# Side-chain swaps in a minibinder against an Asgard DUF3368 protein

The target was a DUF3368 domain-containing protein from the Asgard group, possibly just one domain of it. Its site consisted mostly of helices and loops, with hydrophobic patches set among charged and polar side chains.

Target sequence: MIGIINASPLIYLGKIGALSLLLKLFSECYTTLIVKKEVLSNDNAPEFSVLKECFSNWLSLKEPTNQQLVNRLKELHIHSGEASVIALAKELQDESDEIIMIVDDFAAREIARTLDLKVTGTIGVLIKSLLLKFITIERCKNFLHVLIENTPFRISSTLYSKILKEIEKINNK

The binder was a 63-residue protein with three helices.

Starting sequence: MSKSKNDWFDFGSETMEEFEEMAEEAKENGDPGYEELLEELEKFRAIMKNKEKFAKEFKKINK

Predicted starting complex, target first:
């Protein structure tokens, strides 16, 4: 499984101390130069050093070649990082057994689905790690608590209740 | 059950109502970022309104 990761999941997994889950979930992890520049733009961020280490170790750069698609996405007000990750994922879909995009933005995820791309977000990484037993249910709940209480990550009350129900289903099986 | 299954938990299944709820909660809680959520909601509405058109256009570009 190849993971193609946008800035928001890198930042938030970094902030909560869960970046290593990406290494357990994926045989290869890719992002783009624009995303790298974005996540490393604030050297005072608490996640800066761990992100920099990831880029030196297991988080590889790949660039989309279909600039027409990138530019068209940007014309629809998709952020440059997201546009680059969407275009890269679409190119790799034809070459690789299985890829998934890791993107949090609602509009970007909907466009990815429209292009028949497999997509999840920061919370999806946590839930999949629980499903695969890389973390316990208590560790997963703690990551979610830290994400919601100690970072700017936004989630509706309705969605948070849905997530907790999904976690309990996993535990009762 | 007839379509390819994404076995990953996916936020993109959120309805327009769930997105609107996030904006209302941010406003009620005095979160200074609720205006940014309203702007994102407008982008999301535009994409959802024209979803099939965008799909055709993007598939054409990506061939």
């Amino acid at each position: 499984m190849i993971g193609i990761i946008n800035a928001s999941p890198l930042i938030y997994l970094g902030k909560i101390g869960a970046l290593s889950l990406l290494l357990k979930l994926f045989s290869e992890c890719y992002t783009t130069l624009i995303v790298k520049k974005e996540v490393l733009s604030n050297d005072n961020a608490p996640e800066f050093s761990v992100l920099k280490e990831c880029f030196s170790n297991w988080l590889s750069l790949k660039e989309p070649t279909n600039q027409q698609l990138v530019n068209r996405l940007k014309e629809l007000h998709i952020h440059s990082g997201e546009a680059s990750v969407i275009a890269l994922a679409k190119e790799l879909q034809d070459e690789s057994d299985e890829i998934i995009m890791i993107v949090d933005d609602f509009a970007a995820r909907e466009i990815a689905r429209t292009l028949d791309l497999k997509v999840t977000g920061t919370i999806g990484v946590l839930i999949k790690s629980l499903l695969l037993k890389f973390i316990t249910i208590e560790r997963c709940k703690n990551f979610l608590h830290v994400l919601i209480e100690n970072t700017p990550f936004r989630i509706s009350s309705t969605l948070y209740s849905k997530i907790l129900k999904e976690i309990e289903k996993i535990n009762n099986k | 059950m007839s379509k390819s299954k994404n076995d990953w938990f996916d936020f993109g299944s959120e309805t327009m109502e769930e997105f609107e709820e996030m904006a209302e909660e941010a406003k009620e809680n005095g979160d200074p970022g609720y205006e940014e959520l309203l702007e994102e909601l407008e982008k999301f509405r535009a994409i959802m309104k024209n979803k099939e058109k965008f799909a055709k256009e993007f598939k054409k570009i990506n061939k």

At the start, binder helix 1 lay against the target around Thr120 and Lys128. Helix 2 met target Phe106 and the stretch from Arg154 to Thr158, while helix 3 ran past target Ala107 and Ile111 toward Leu69 and Arg72.

All structures and outcomes here were computed rather than measured, so every effect on binding is a prediction. Each candidate was made by swapping binder residues in the running best and was then compared with it.

## Candidate 1: Phe9→Arg/Glu18→Lys/Asp31→Asn

Phe9→Arg/Glu18→Lys/Asp31→Asn ranked worse than the starting design, which remained the running best. In helix 1, Phe9 had rested against target Ile123, Ile127 and Ile163. Loop residue Asp31 had formed a salt bridge with target Arg154, while Glu18 had only grazed the surface. The new binder could not be placed reliably, so its contacts were unknown. Losing both a hydrophobic ring and a charge pair may have been the cause.

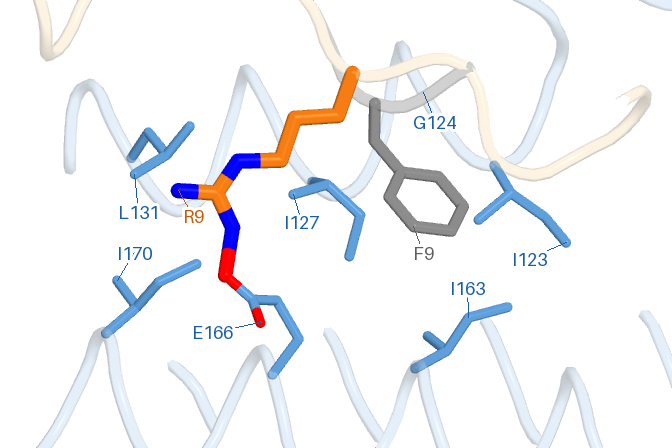
Phe9→Arg, with the old side chain in gray, the new one in orange and target residues, including Ile123, Ile127 and Ile163, in blue. Here and below, any dashes link polar atoms that lie close in one sampled model; a bond that most other predictions lack is treated as absent in the text.

## Candidate 2: Ser4→Tyr/Met22→Leu

The calculation favored Ser4→Tyr/Met22→Leu, which became the running best. Position 4 made no lasting target contact before or after. In helix 2, Leu22 kept methionine's neighbors, target Phe106, Arg154, Ile155 and Ser156, and elsewhere binder Glu14 gained a salt bridge to target Lys162. The less flexible leucine may have filled that space at a lower entropic cost, but neither swap was tested alone.

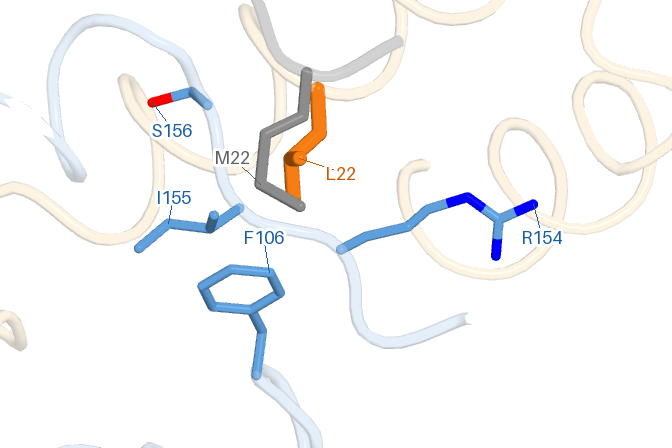
Met22→Leu beside target Phe106, Arg154, Ile155 and Ser156.

## Candidate 3: Lys43→Arg/Phe44→Tyr

Lys43→Arg/Phe44→Tyr ranked about level with the running best and was not kept. In helix 3, Lys43 had simply leaned on target His77. Arginine's broad guanidinium group added hydrogen bonds to that residue's backbone and to target His79, plus a salt bridge to target Asp105, which also accepted a hydrogen bond from binder Tyr44. Losses elsewhere, including binder Phe11's contact with target Arg109, may have offset these gains.

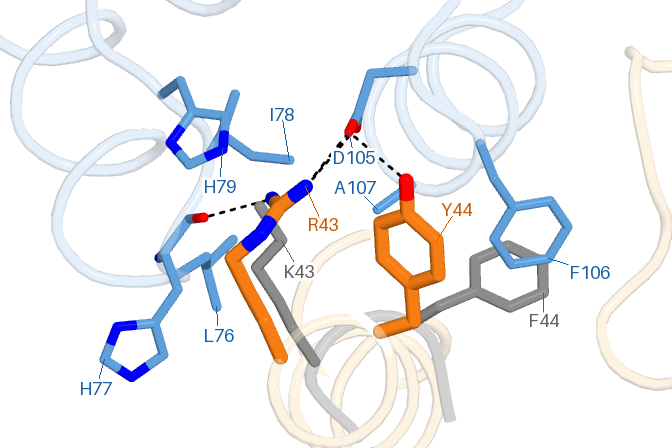
Lys43→Arg/Phe44→Tyr with target His77, His79, Asp105 and Phe106.

## Candidate 4: Asp7→Asn/Trp8→Glu

Asp7→Asn/Trp8→Glu was inferior by the score and was dropped. Trp8 had spread across target Leu25, Phe26, Ile100, Thr120, Gly124 and Lys128. Glu8 offered only a salt bridge to that lysine, and Asn7 lost aspartate's faint contact with it. The binder shifted, drawing Phe9 away from target Ile123, Ile127 and Ile163. A charge pair was probably a poor substitute for broad hydrophobic cover.

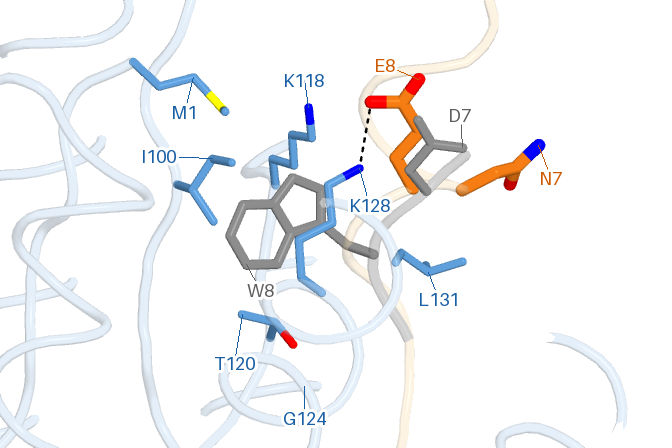
Asp7→Asn/Trp8→Glu near target Ile100, Thr120 and Lys128.

## Candidate 5: Phe9→Trp/Gly33→Leu/Lys43→Arg

Phe9→Trp/Gly33→Leu/Lys43→Arg ranked better, and all three swaps were carried forward. In a shifted pose, Trp9 kept the backbone hydrogen bond to target Thr120 but lay against target Phe26, Ile100 and Lys128, away from the patch phenylalanine had occupied. Leu33 covered target Pro152 and Arg154, where glycine had offered almost nothing. Arg43 again linked target His77, His79 and Asp105. Added nonpolar surface and polar bonding could both have contributed.

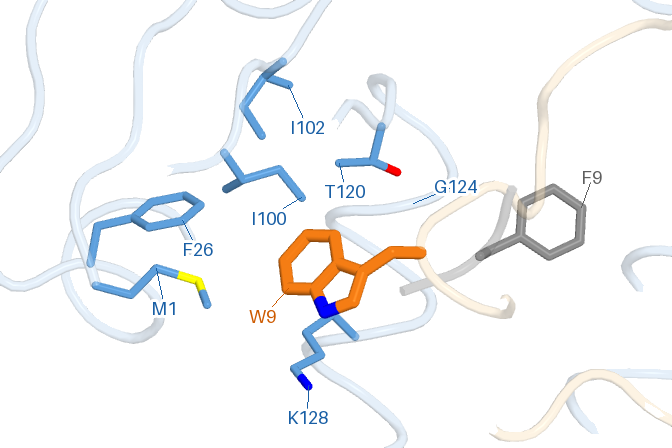
Phe9→Trp among target Phe26, Ile100, Thr120 and Lys128.

## Candidate 6: Phe44→Tyr/Asn50→Gln

With Phe44→Tyr/Asn50→Gln, the design was superior by the score and took over as the running best. Tyr44 preserved the ring's packing against target Asp105, Phe106 and Ala107 and added a hydrogen bond to the aspartate. Gln50, one methylene longer than asparagine, reached target Leu76. Since the same tyrosine had brought no net gain in candidate 3, the hydroxyl could not simply be given the credit.

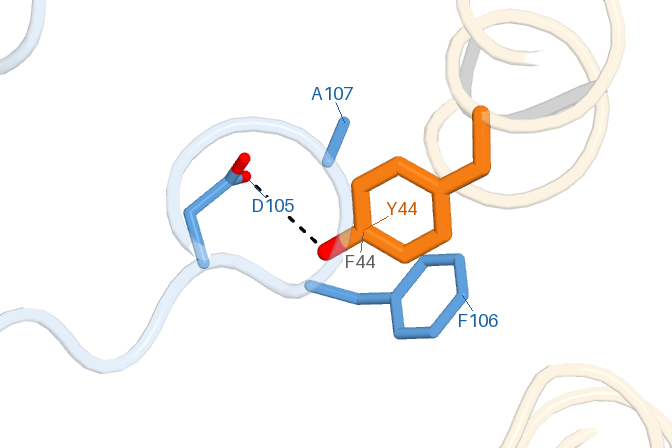
Phe44→Tyr against target Asp105, Phe106 and Ala107.

## Candidate 7: Trp8→Phe/Glu40→Tyr

Trp8→Phe/Glu40→Tyr ranked far worse and was discarded. Trp8 had contacted target Lys128 and Leu131, whereas the smaller Phe8 only brushed the lysine. Tyr40 looked helpful, replacing a negative charge near target Asp105 with a hydrogen bond to it. However, binder Met16 lost target Phe106, and binder Glu21 lost hydrogen bonds to target Ser157 and Thr158. Those losses may have outweighed the local gain, though they did not clearly explain so large a drop.

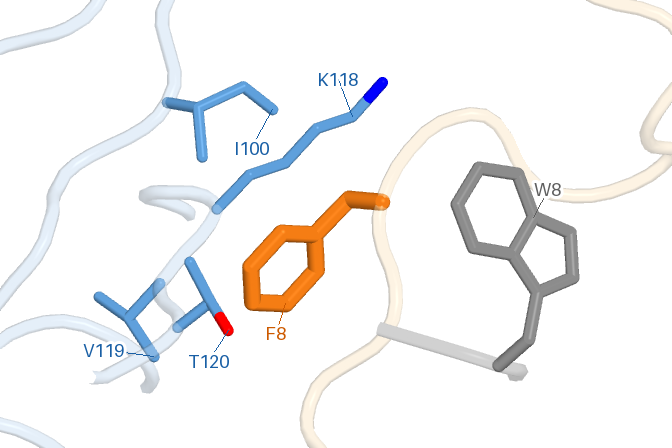
Trp8→Phe, with the old binder laid onto the new pose, near target Ile100, Lys118, Val119 and Thr120.

## Candidate 8: Thr15→Ser/Arg43→Lys

The calculation strongly disfavored Thr15→Ser/Arg43→Lys, so the running best stood. Loop residue Thr15 had only a marginal contact with target Phe106 to lose. Lys43 retained the positive charge but none of arginine's links to target His77, His79 and Asp105, and the pose moved. Arginine's ability to donate hydrogen bonds in several directions probably mattered more than charge alone.

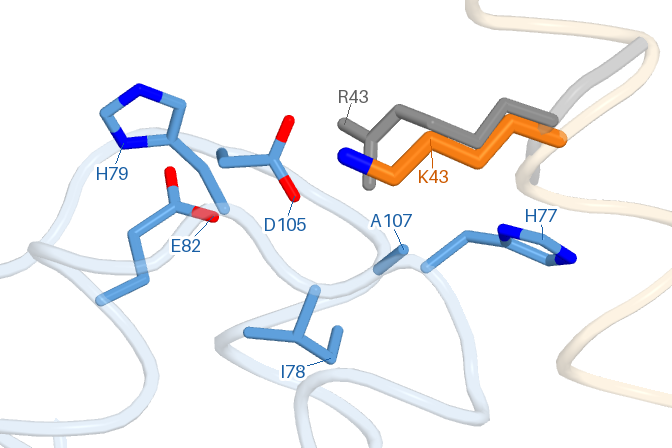
Arg43→Lys beside target His77, His79 and Asp105.

## Candidate 9: Met1→Val/Tyr44→Phe

Met1→Val/Tyr44→Phe left the ranking essentially unchanged and was not adopted. Neither residue at binder position 1 held a steady contact. Phe44 gave up the hydrogen bond to target Asp105 but still sat against that residue and target Phe106 and Ala107. This suggested that the hydroxyl was dispensable and, indirectly, that Gln50 had helped in candidate 6.

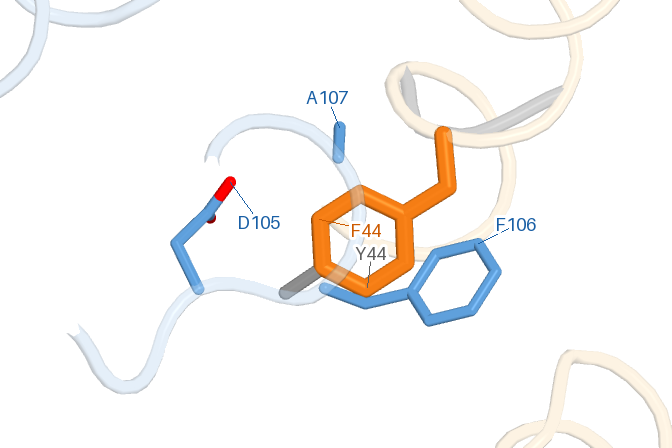
Tyr44→Phe with target Asp105, Phe106 and Ala107.

## Candidate 10: Trp9→Arg/Leu22→Val

Trp9→Arg/Leu22→Val was about equal by the score, and the running best stayed. Arg9 abandoned tryptophan's contacts around target Phe26 and Ile100 and merely skimmed target Gly124. Val22 held target Ile155 and Ser156 but lost Arg154. Meanwhile, binder Trp8 moved onto target Leu25 and Phe26, so the neighboring ring may have compensated for the missing one.

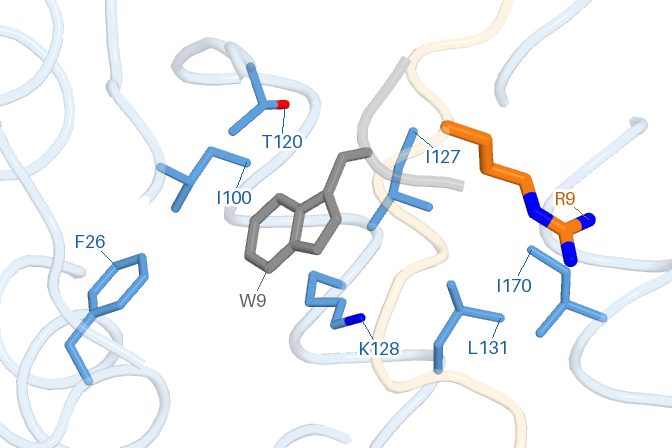
Trp9→Arg near target Phe26, Ile100, Thr120 and Lys128.

## Candidate 11: Glu14→Asp/Glu57→Trp

Glu14→Asp/Glu57→Trp was favored by the calculation and became the running best. In the first connecting loop, Glu14 had touched target Leu159, whereas Asp14 made a backbone hydrogen bond to target Arg109. Near the end of helix 3, Trp57 traded a salt bridge with target Arg72 for packing across target Gln68, Leu69 and Arg72. An indole suits both leucine and the flat face of arginine, though either swap could have supplied the gain.

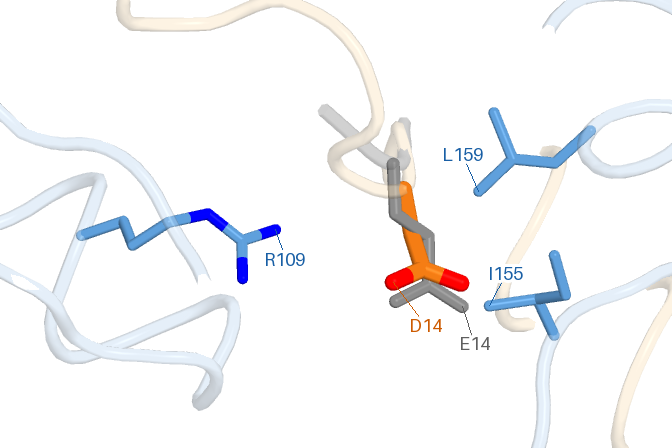
Glu14→Asp with target Arg109, Ile155 and Leu159.

## Candidate 12: Gly12→Trp/Asp14→Met

Gly12→Trp/Asp14→Met ranked worse and was set aside. Trp12 settled on target Ile123 and Ile163, which glycine had scarcely reached. Met14 met target Phe106, Ile155 and Leu159 but lost the backbone bond to Arg109, and binder Glu21 lost its bond to target Ser157. Despite the added hydrophobic contact, bulkier residues may have disturbed a loop shape that glycine and aspartate supported.

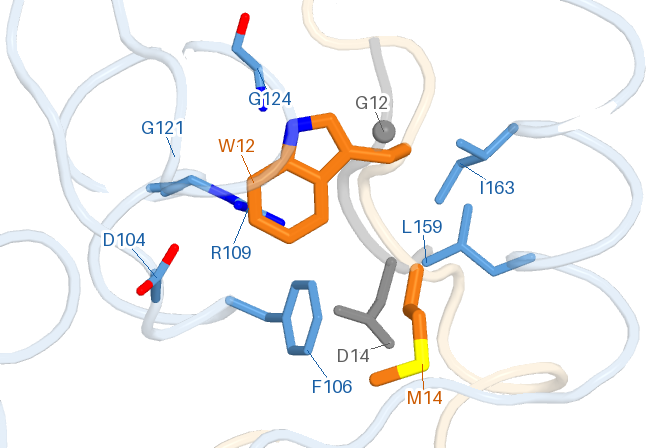
Gly12→Trp/Asp14→Met near target Phe106, Arg109, Leu159 and Ile163.

## Candidate 13: Phe54→Ile/Trp57→Tyr

Phe54→Ile/Trp57→Tyr proved far inferior by the score and was rejected. Phe54 had nestled among target Leu69, Arg72, Leu73, Leu76, Ile111 and Leu115, of which isoleucine reached only Leu76 and Ile111. Tyr57 hydrogen-bonded to target Arg72 but no longer covered Gln68 or Leu69. Together, the smaller side chains probably left this largely hydrophobic surface underfilled.

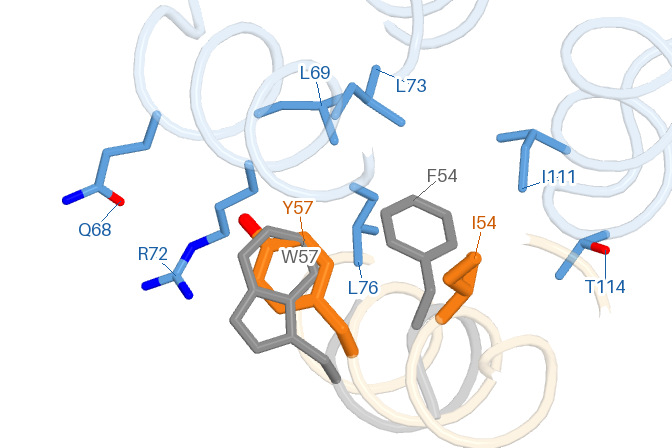
Phe54→Ile/Trp57→Tyr against target Leu69, Arg72, Leu73, Leu76 and Ile111.

## Candidate 14: Glu21→Tyr/Asp31→Tyr

After Glu21→Tyr/Asp31→Tyr, the design ranked far worse, and neither swap was kept. Glu21 had hydrogen-bonded to target Ser157 and Thr158, including the latter's backbone, and Asp31 had paired with target Arg154. Neither tyrosine found a stable partner, and binder Leu22 slipped off target Arg154 and Ile155. This edge of the site, rich in hydrogen-bond donors, appeared to suit carboxylates better than large neutral rings.

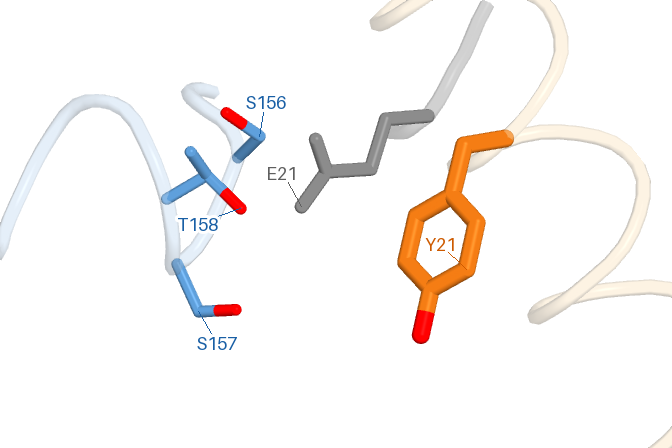
Glu21→Tyr beside target Ser156, Ser157 and Thr158.

## Candidate 15: Leu22→Ser/Ile47→Phe/Lys51→Ala

Leu22→Ser/Ile47→Phe/Lys51→Ala was heavily disfavored by the calculation and went no further. Small, polar Ser22 lost leucine's packing on target Arg154, Ile155 and Ser156. Ala51 lost the salt bridge to target Glu110 and hardly reached Ile111 or Thr114. Phe47 kept isoleucine's partners, target Ile78, Ala107 and Ile111, which made the two truncations the likelier causes.

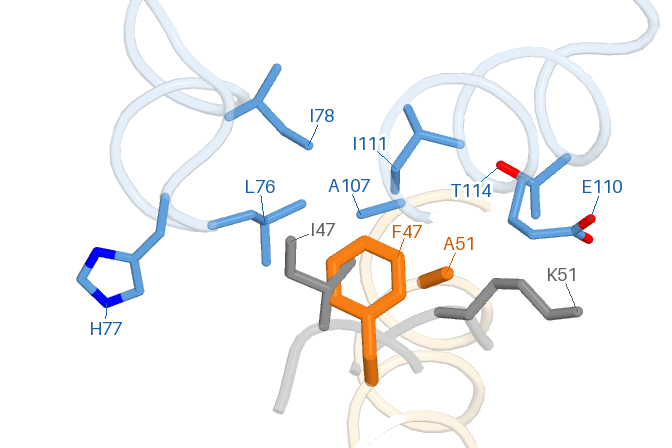
Ile47→Phe/Lys51→Ala with target Ile78, Ala107, Glu110, Ile111 and Thr114.

## Candidate 16: Glu25→Leu/Glu40→Gln/Ile47→Val

Glu25→Leu/Glu40→Gln/Ile47→Val ranked worse, leaving the running best in place. Leucine could not replace Glu25's hydrogen bonds to the side chain and backbone of target Ser157. The shorter Val47 lost target Ile78 while picking up Glu110. Gln40 removed the like-charge pairing with target Asp105, but any benefit was apparently outweighed.

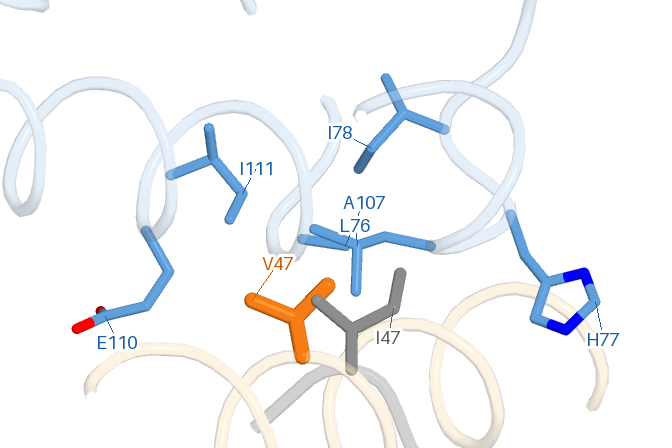
Ile47→Val near target Ile78, Ala107, Glu110 and Ile111.

## Candidate 17: Glu21→Leu/Leu22→Ala

The calculation disfavored Glu21→Leu/Leu22→Ala, and it was not retained. Leu21, with no polar group on its side chain, lost the hydrogen bonds to target Ser157 and Thr158. Ala22 kept target Ile155 and Ser156 but lost Arg154. Valine had shown the same pattern in candidate 10 without a net penalty, which pointed tentatively to Glu21 as the costlier loss.

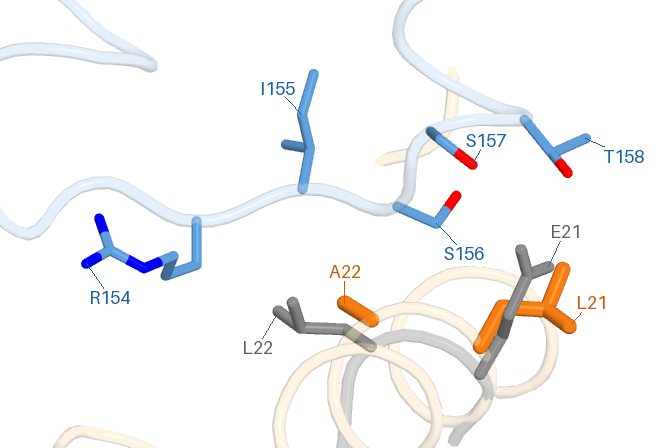
Glu21→Leu/Leu22→Ala along target Arg154 through Thr158.

## Candidate 18: Trp8→Asp/Trp57→Val

Trp8→Asp/Trp57→Val was inferior by the score and was not carried forward. Trp8 had lain against target Lys128, which Asp8 barely reached despite its complementary charge. Val57 kept only a glancing contact with target Arg72, leaving Gln68 and Leu69 uncovered. Lost aromatic surface at either end of the binder, or both, was the probable reason.

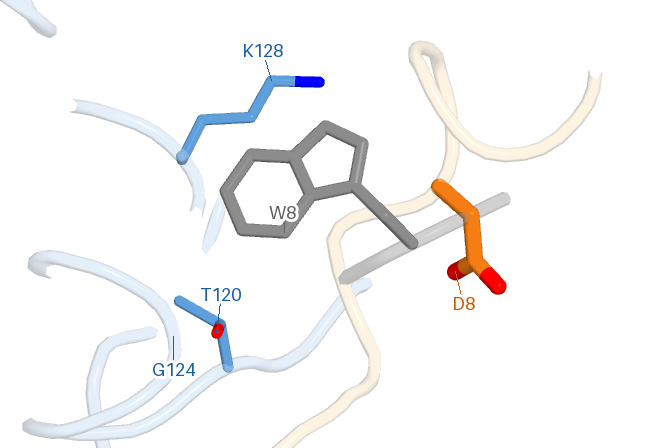
Trp8→Asp near target Thr120, Gly124 and Lys128.

## The final design

The overall best was candidate 11, which ranked far better than the start and had a confidently predicted interface. It carried Ser4→Tyr/Phe9→Trp/Glu14→Asp/Met22→Leu/Gly33→Leu/Lys43→Arg/Phe44→Tyr/Asn50→Gln/Glu57→Trp.

Final sequence: MSKYKNDWWDFGSDTMEEFEELAEEAKENGDPLYEELLEELERYRAIMKQKEKFAKWFKKINK

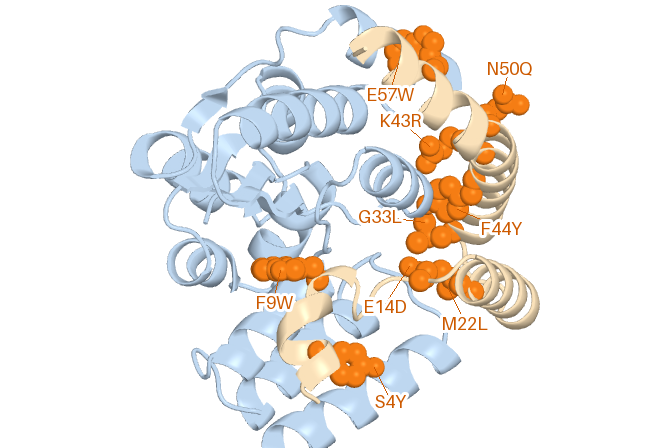
The whole final complex, with the target in pale blue, the binder in pale orange and side chains that differ from the start as orange spheres.

## What this target wants from a binder

Because swaps always came in groups, preferences at single positions remain inferences. Along binder helix 3, the predictions favored large aromatics at 54 and 57 over the target's Leu69 and Arg72 surface, and arginine at 43 linking target His77, His79 and Asp105. Either phenylalanine or tyrosine served at 44. Binder Leu33, Ile47 and Gln50 supplied further packing, and Lys51 paired with target Glu110.

Opposite target Arg154 through Thr158, the predictions favored carboxylates at binder positions 21, 25 and 31 around an aliphatic residue at 22, with leucine retained and valine tolerated. In helix 1, they favored tryptophan at 8 and an aromatic ring covering target Phe26. Binder Trp9 provided that ring, although Trp8 seemed able to stand in. The following loop fared best with Gly12 and Asp14.

The calculation disfavored designs that shrank the aromatics at 8, 54 or 57, returned Arg43 to lysine, crowded the loop, replaced the bonded carboxylates at 21, 25 or 31, or cut back positions 22 and 51 together. An extra hydrogen bond or a relieved repulsion did not improve predicted binding when these established contacts were lost along the way.